Fitting a nanobody to a Morganella morganii helix-turn-helix regulator

A surface that mixes oily side chains with charged ones poses a chemical problem: a binder must bury the first without stranding the second away from water. Here that surface belongs to a helix-turn-helix transcriptional regulator from Morganella morganii. All structures and binding effects below are computed predictions, not measurements.

Target sequence: MSLNQSDRMSLNKSAGALIRDLRKKKKISGEVLAGFVGVTQQQISRYERGETELTLGKLQEIAGFLGLSFWQFTDLLYSYHIKYINKK

Starting nanobody: QVQLVESGGGSVQAGGSLRLSCAASGSTSSIKWRGWFRQAPGKEREGVAALYIERGVAYYADSVKGRFTVSLDNAKNTVYLQMNSLKPEDTALYYCAALLSPSLVAVLLGEFDYWGQGTQVTVSA

In silico complex, binder last:
């Protein structure tokens, strides 16, 4: 079984939204996060809007900077994704 | 299981420079961040600089940007704080610290796992 393109983009959007919400809750600017992740602020914004794919390794790195283990992030992502897709 | 020892403190006139050192020993391969903090009399301890070891990227407090530089000598497990253009308001007890997690949140809150004893820096007008 495989996901179609729409399903993959929906998961990317959920992950991006979760990253943005966690970053804002912890009062970290996109510019600061970008510097430590080693990307531009524009690229962080693209990740957060779900406009580009996140690799598992990049997700783990970002989650770590936000104070979460990879598995803590994926637990939140599951719950967040269900809520996100049910909103529209 | 990490020990940190600062050195290089002293007295200097305004406009001068000092370089602080922080030697780490013990289980140093697990360290993800090395930080510098300072505490002036009657004030709360504040973050000065932090270095993310894996990428070599540093974060600086606004009050020291452009004047202070953090660097690492991996062979000696020693982090340096080069302090240039020193001002009387830089007078404080300076601490180094180490953090074993990659958490930037912990860094910004000053929640580090290991701390040195501190070294005094005094800047006279």
């Amino acid at each position: 079984m495989s996901l179609n393109q729409s399903d993959r983009m929906s998961l990317n959007k959920s992950a991006g939204a979760l990253i943005r919400d966690l970053r804002k809750k912890k009062k970290i600017s996109g510019e600061v996060l970008a510097g430590f992740v080693g990307v531009t602020q524009q690229q962080i914004s693209r990740y957060e809007r779900g406009e580009t794919e996140l690799t598992l390794g990049k997700l783990q790195e970002i989650a770590g900077f936000l104070g979460l283990s990879f598995w803590q992030f994926t637990d939140l992502l599951y719950s967040y994704h269900i809520k996100y897709i049910n909103k529209k | 299981q990490v020990q940190l020892v600062e050195s290089g403190g002293g007295s200097v006139q305004a406009g001068g420079s000092l370089r602080l050192s922080c030697a780490a020993s013990g289980s140093t391969s697990s360290i993800k961040w090395r930080g510098w903090f300072r505490q002036a009399p009657g004030k709360e301890r504040e973050g000065v600089a932090a270095l993310y070891i894996e990428r070599g990227v540093a974060y600086y407090a606004d009050s020291v940007k452009g004047r202070f530089t953090v660097s690492l000598d991996n062979a000696k497990n020693t982090v340096y704080l080069q302090m240039n253009s020193l001002k009387p308001e830089d007078t404080a007890l300076y601490y180094c610290a180490a953090l074993l997690s990659p958490s930037l949140v912990a860094v910004l809150l000053g929640e580090f796992d290991y701390w040195g004893q501190g070294t005094q820096v005094t800047v006279s007008a």

Residues are numbered sequentially along each chain, without an antibody numbering scheme. Every substitution is made in the nanobody's current lead, initially the starting sequence.

What do Val57→Tyr in CDR2, with Ser103→Asn and Val105→Glu in CDR3, do? Result: Predicted binding is reduced. Tyr57 adds target Gly35 to its contact with Phe36, Asn103 hydrogen-bonds through its backbone to target Gly64, and Glu105 forms a salt bridge with target Lys26. However, position 105 loses its backbone bond to target Phe65, and binder Tyr52 leaves target Phe36.

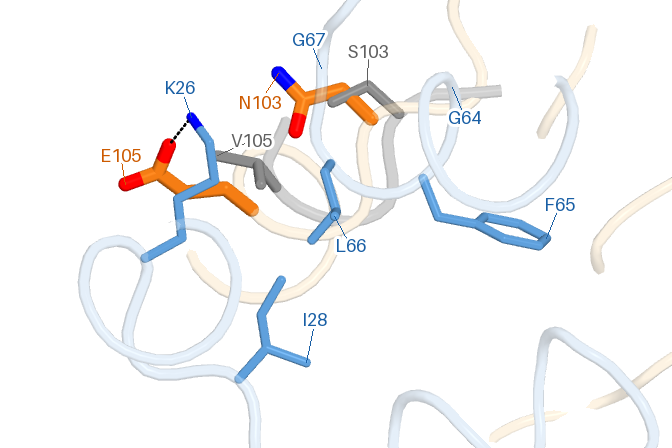
Val105→Glu and Ser103→Asn near target Lys26 and Gly64, with old side chains gray, new ones orange and target residues blue. These views use one predicted model apiece and draw its polar contacts as dashes; the text counts only contacts that most of the models share.

What about Val105→Glu alone? Result: Predicted binding is essentially unchanged. The salt bridge to target Lys26 may just offset the lost contacts with target Phe65 and Leu66. The starting sequence remains the lead.

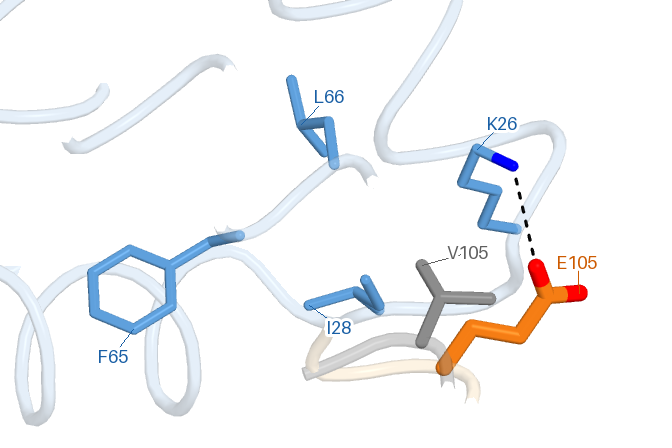
Val105→Glu beside target Lys26, Phe65 and Leu66.

How does Trp33→Ile in CDR1 fare with Val57→Tyr and Ser103→Asn? Result: A large predicted gain makes this the current lead. Trp33 lay against target Phe36 and Phe65, whereas Ile33 only grazes Phe36. Tyr57 covers target Gly35 and Phe36, and Asn103 makes little contact. Binder Tyr59 and Leu104 now reach target Val32, so removing the bulky indole may let the loops settle differently.

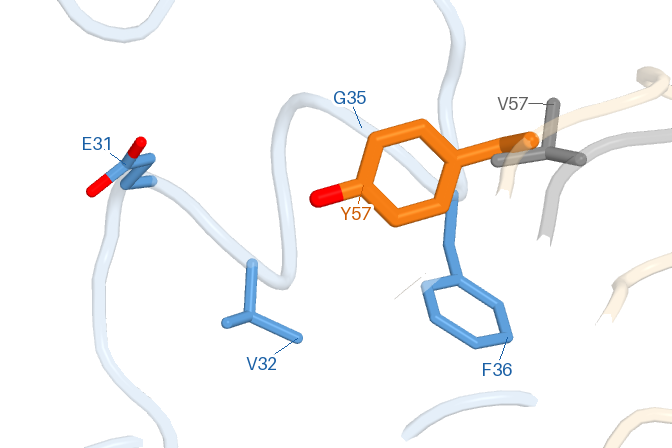
Val57→Tyr beside target Gly35 and Phe36.

What follows from Tyr57→Glu? Result: The design is much less likely to bind, by the model, and has no reliable placement. A carboxylate is probably a poor replacement for a ring lying over target Gly35 and Phe36.

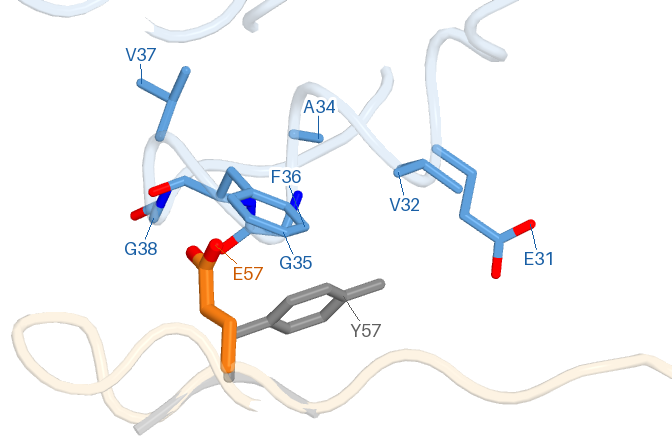
Tyr57→Glu, overlaid on the lead's pose, near target Gly35 and Phe36.

What is the effect of Ile33→Val, Tyr52→Arg and Arg55→Ser? Result: Predicted binding falls sharply. Val33 touches target Phe36, and Arg52 keeps the tyrosine's contacts with target Phe36 and Phe65. Ser55, though, loses arginine's salt bridge to target Glu61 and hydrogen bond to the Val37 backbone. That is a plausible cause, but it is not isolated.

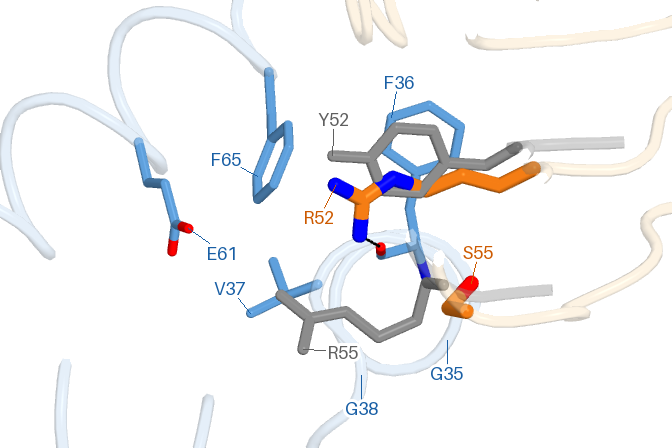
Arg55→Ser and Tyr52→Arg near target Phe36, Val37 and Glu61.

And Ile33→Leu, Tyr52→Phe and Tyr59→Arg? Result: A large predicted loss follows, with no dependable pose. Position 52 loses its hydroxyl, position 33 changes shape, and a charge replaces the ring against target Val32. Any of these could be responsible.

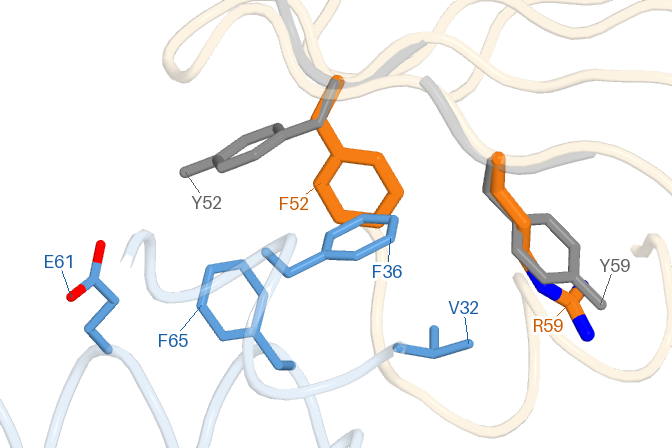
Tyr52→Phe and Tyr59→Arg, overlaid on the lead's pose, near target Val32 and Phe36.

What if Tyr52→Phe accompanies Tyr57→Arg and Tyr59→Trp? Result: The set is predicted to destabilize the complex greatly, leaving its geometry uncertain. The replaced tyrosines lined target Val32, Gly35, Phe36 and Phe65, so this design disturbs much of the nonpolar contact at once.

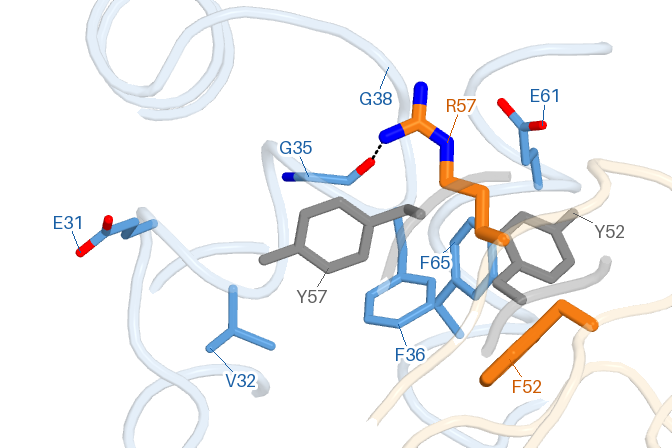
Tyr57→Arg and Tyr52→Phe near target Gly35, Phe36 and Phe65.

How does Val105→Met perform? Result: It is expected to hurt considerably. Methionine touches target Lys26 and Leu66 just as valine does, so the contacts do not explain the loss.

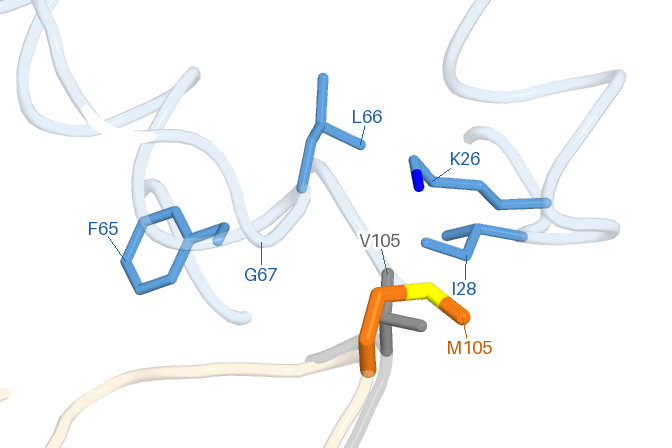
Val105→Met beside target Lys26 and Leu66.

What comes of Tyr52→Trp, Tyr57→Gln and Pro102→Glu? Result: Predicted binding is greatly reduced, and no trustworthy pose emerges. The CDR2 rings against target Phe36 change, while a charge replaces the rigid CDR3 proline against target Phe65. Their effects cannot be separated.

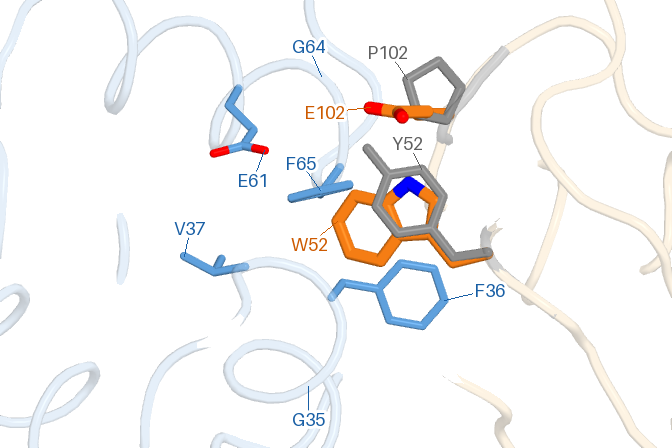
Tyr52→Trp and Pro102→Glu, overlaid on the lead's pose, near target Phe36 and Phe65.

What about Tyr57→Ala, Tyr59→Leu and Asn103→Tyr? Result: The model finds binding far less likely and cannot place the nanobody reliably. Smaller side chains may uncover target Val32, Gly35 and Phe36, while Tyr103 adds bulk where asparagine only brushed the target.

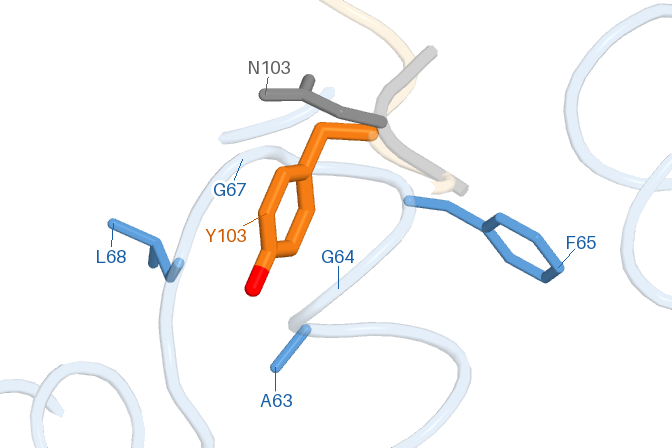
Asn103→Tyr, overlaid on the lead's pose, near target Gly64 and Gly67.

What does Arg55→Trp do? Result: It brings a large predicted loss and an unresolved pose. Tryptophan cannot pair its way into a salt bridge with target Glu61 and is unlikely to reproduce arginine's bond to the Val37 backbone. This single substitution supports a specific role for Arg55.

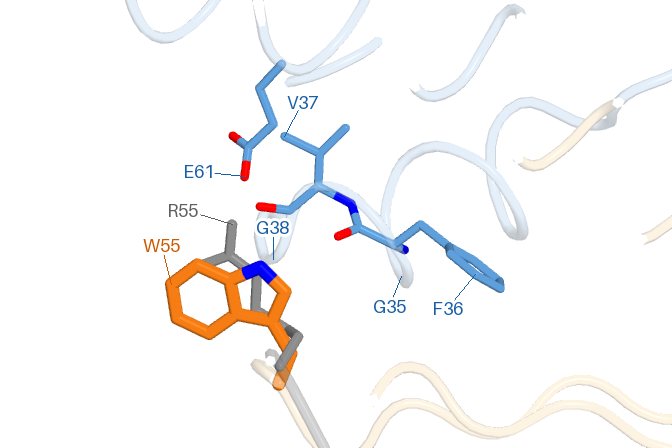
Arg55→Trp near target Val37 and Glu61.

How do Tyr52→Glu, Tyr57→Ile and Val105→Ile fare? Result: They are expected to hurt badly, with no clear pose. Aromatic cover of target Phe36 is removed, and Glu52 may repel target Glu61. The modest enlargement at 105 cannot be judged separately.

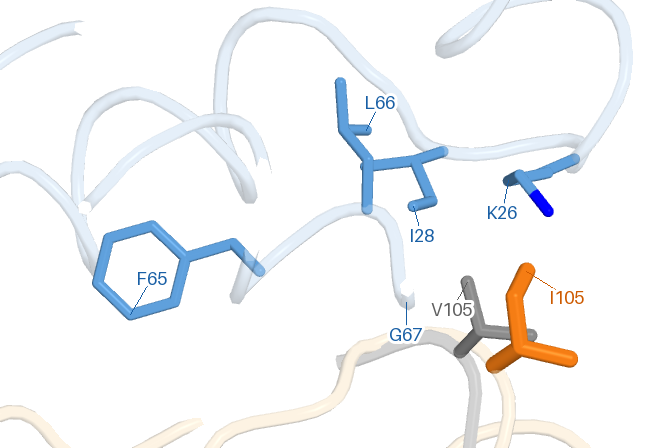
Val105→Ile, overlaid on the lead's pose, near target Lys26 and Leu66.

What happens with Val105→Trp? Result: Predicted binding drops steeply. Trp105 still touches target Lys26 and makes a backbone bond to target Phe65, but loses target Leu66. As with methionine, extra nonpolar bulk seems unwelcome.

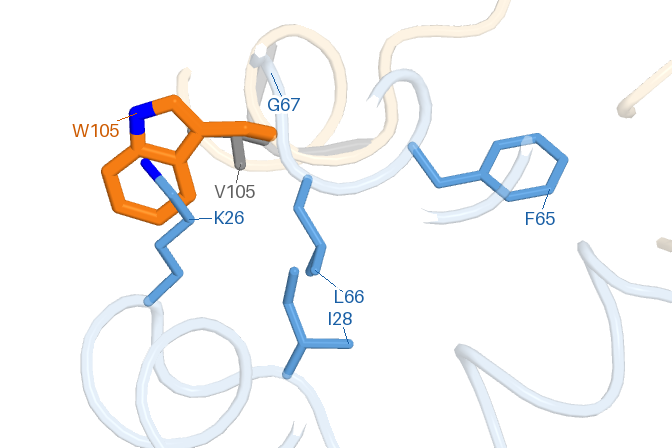
Val105→Trp beside target Lys26, Phe65 and Leu66.

What does Val105→Glu do in the current lead? Result: Predicted binding is improved, and this becomes the lead. Glu105 trades target Leu66 for the Lys26 salt bridge, while binder Tyr59, Pro102 and Asn103 gain contact with target Phe36, Gly64 and Gly67, respectively. The same substitution was neutral earlier, so context matters. This sequence also differs from the first design tried only by Trp33→Ile, which credits Ile33 with a large predicted gain in this setting.

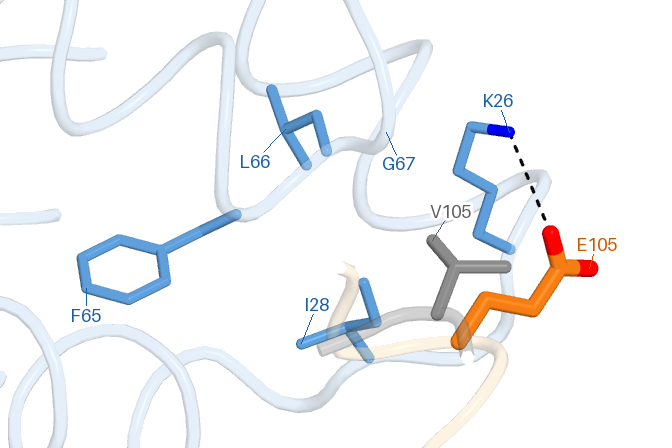
Val105→Glu beside target Lys26 and Gly67.

What about Glu105→Asp? Result: The predicted loss is large, and the pose becomes uncertain. Aspartate keeps the charge but is one methylene shorter, so it may not reach target Lys26.

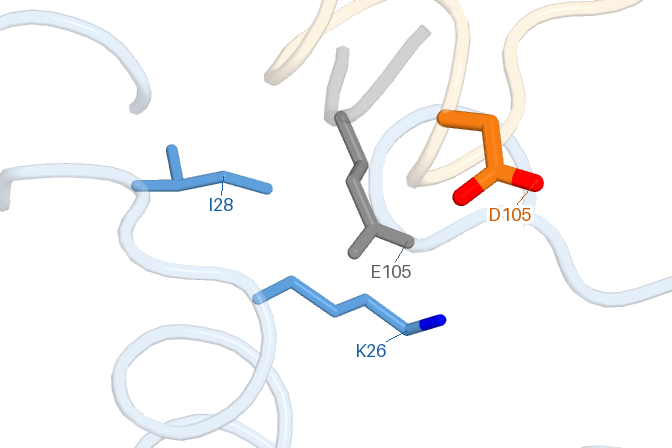
Glu105→Asp, overlaid on the lead's pose, near target Lys26 and Ile28.

How does Tyr52→Lys behave? Result: It is predicted to destabilize the complex severely, leaving no credible placement. Although lysine could in principle pair with target Glu61, it probably cannot replace tyrosine's fit against target Phe36 and Phe65.

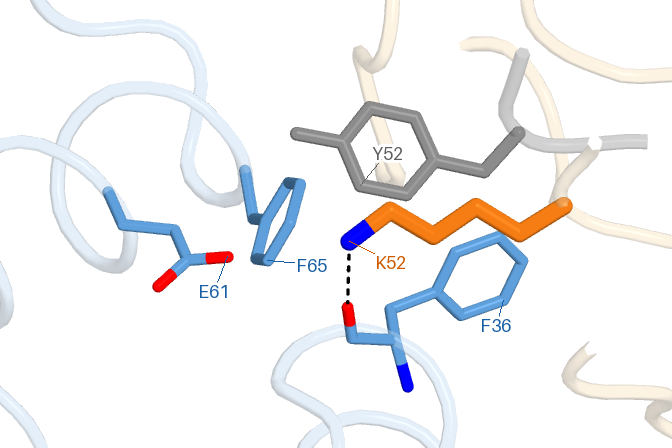
Tyr52→Lys near target Phe36, Glu61 and Phe65.

What follows from Tyr57→Val, Ser101→Arg and Glu105→Val? Result: Predicted binding is much reduced. Val57 still touches target Gly35 and Phe36, and position 101 makes no consistent contact either way. Val105 regains target Leu66 but loses the salt bridge, and binder Glu54 now sits near the like-charged target Glu61. No single substitution can take the blame.

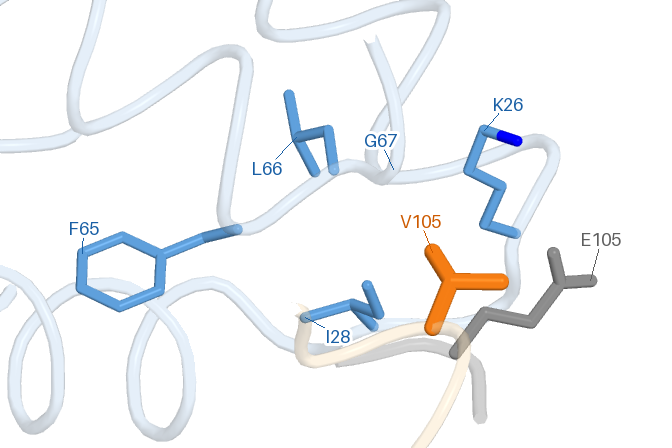
Glu105→Val beside target Lys26 and Leu66.

What is the effect of Glu105→Gln? Result: It is expected to help, and it gives the new lead. Glutamine still rests against target Lys26 but replaces the salt bridge with a hydrogen bond to that residue's backbone. Its amide can donate a hydrogen bond, which a carboxylate cannot. Reach and a polar tip appear to matter more than charge.

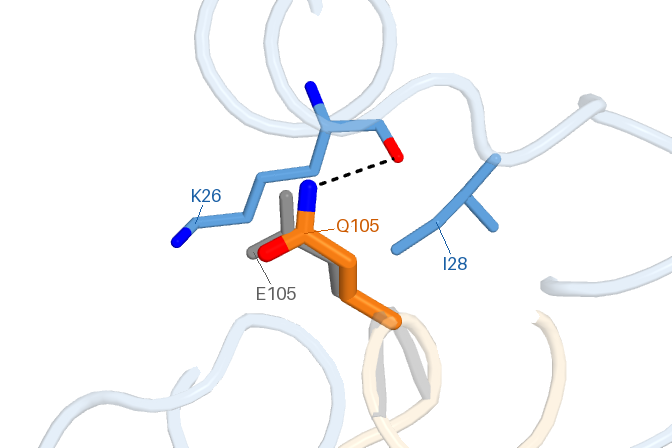
Glu105→Gln beside target Lys26 and Ile28.

The best design overall carries Trp33→Ile, Val57→Tyr, Ser103→Asn and Val105→Gln. Its modelled interface is confident, and its predicted binding is far better than at the start.

Final nanobody: QVQLVESGGGSVQAGGSLRLSCAASGSTSSIKIRGWFRQAPGKEREGVAALYIERGYAYYADSVKGRFTVSLDNAKNTVYLQMNSLKPEDTALYYCAALLSPNLQAVLLGEFDYWGQGTQVTVSA

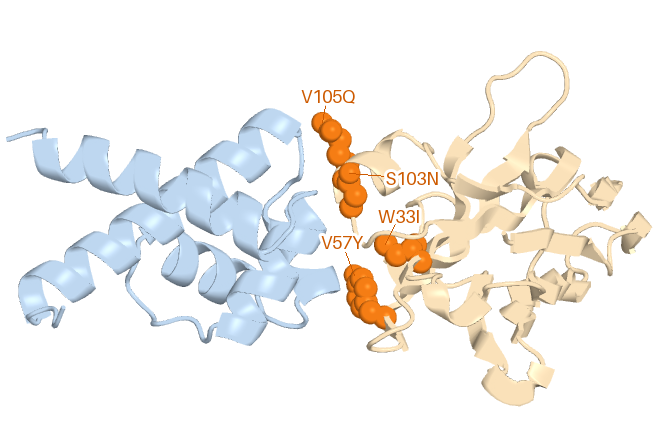
The final complex, with the target pale blue, the nanobody pale orange and side chains that differ from the start as orange spheres.

For this target, the predictions favor close nonpolar cover of its Phe36 and Phe65. Binder Tyr52 touches both and hydrogen-bonds to target Glu61, while Tyr57 and Tyr59 extend the cover to target Gly35 and Val32. Binder Pro102, Leu104 and Leu108, never varied alone, complete the patch, with Leu104 reaching target Ile28 and Leu33 and bonding to the Phe65 backbone.

At the edges, the predictions favor arginine at binder position 55, for target Glu61 and the backbone from Gly35 to Val37, and a long polar side chain at 105, preferably glutamine, for target Lys26. They favor isoleucine over tryptophan at binder position 33. They disfavor lysine at 52, tryptophan at 55, glutamate at 57, and aspartate, methionine or tryptophan at 105.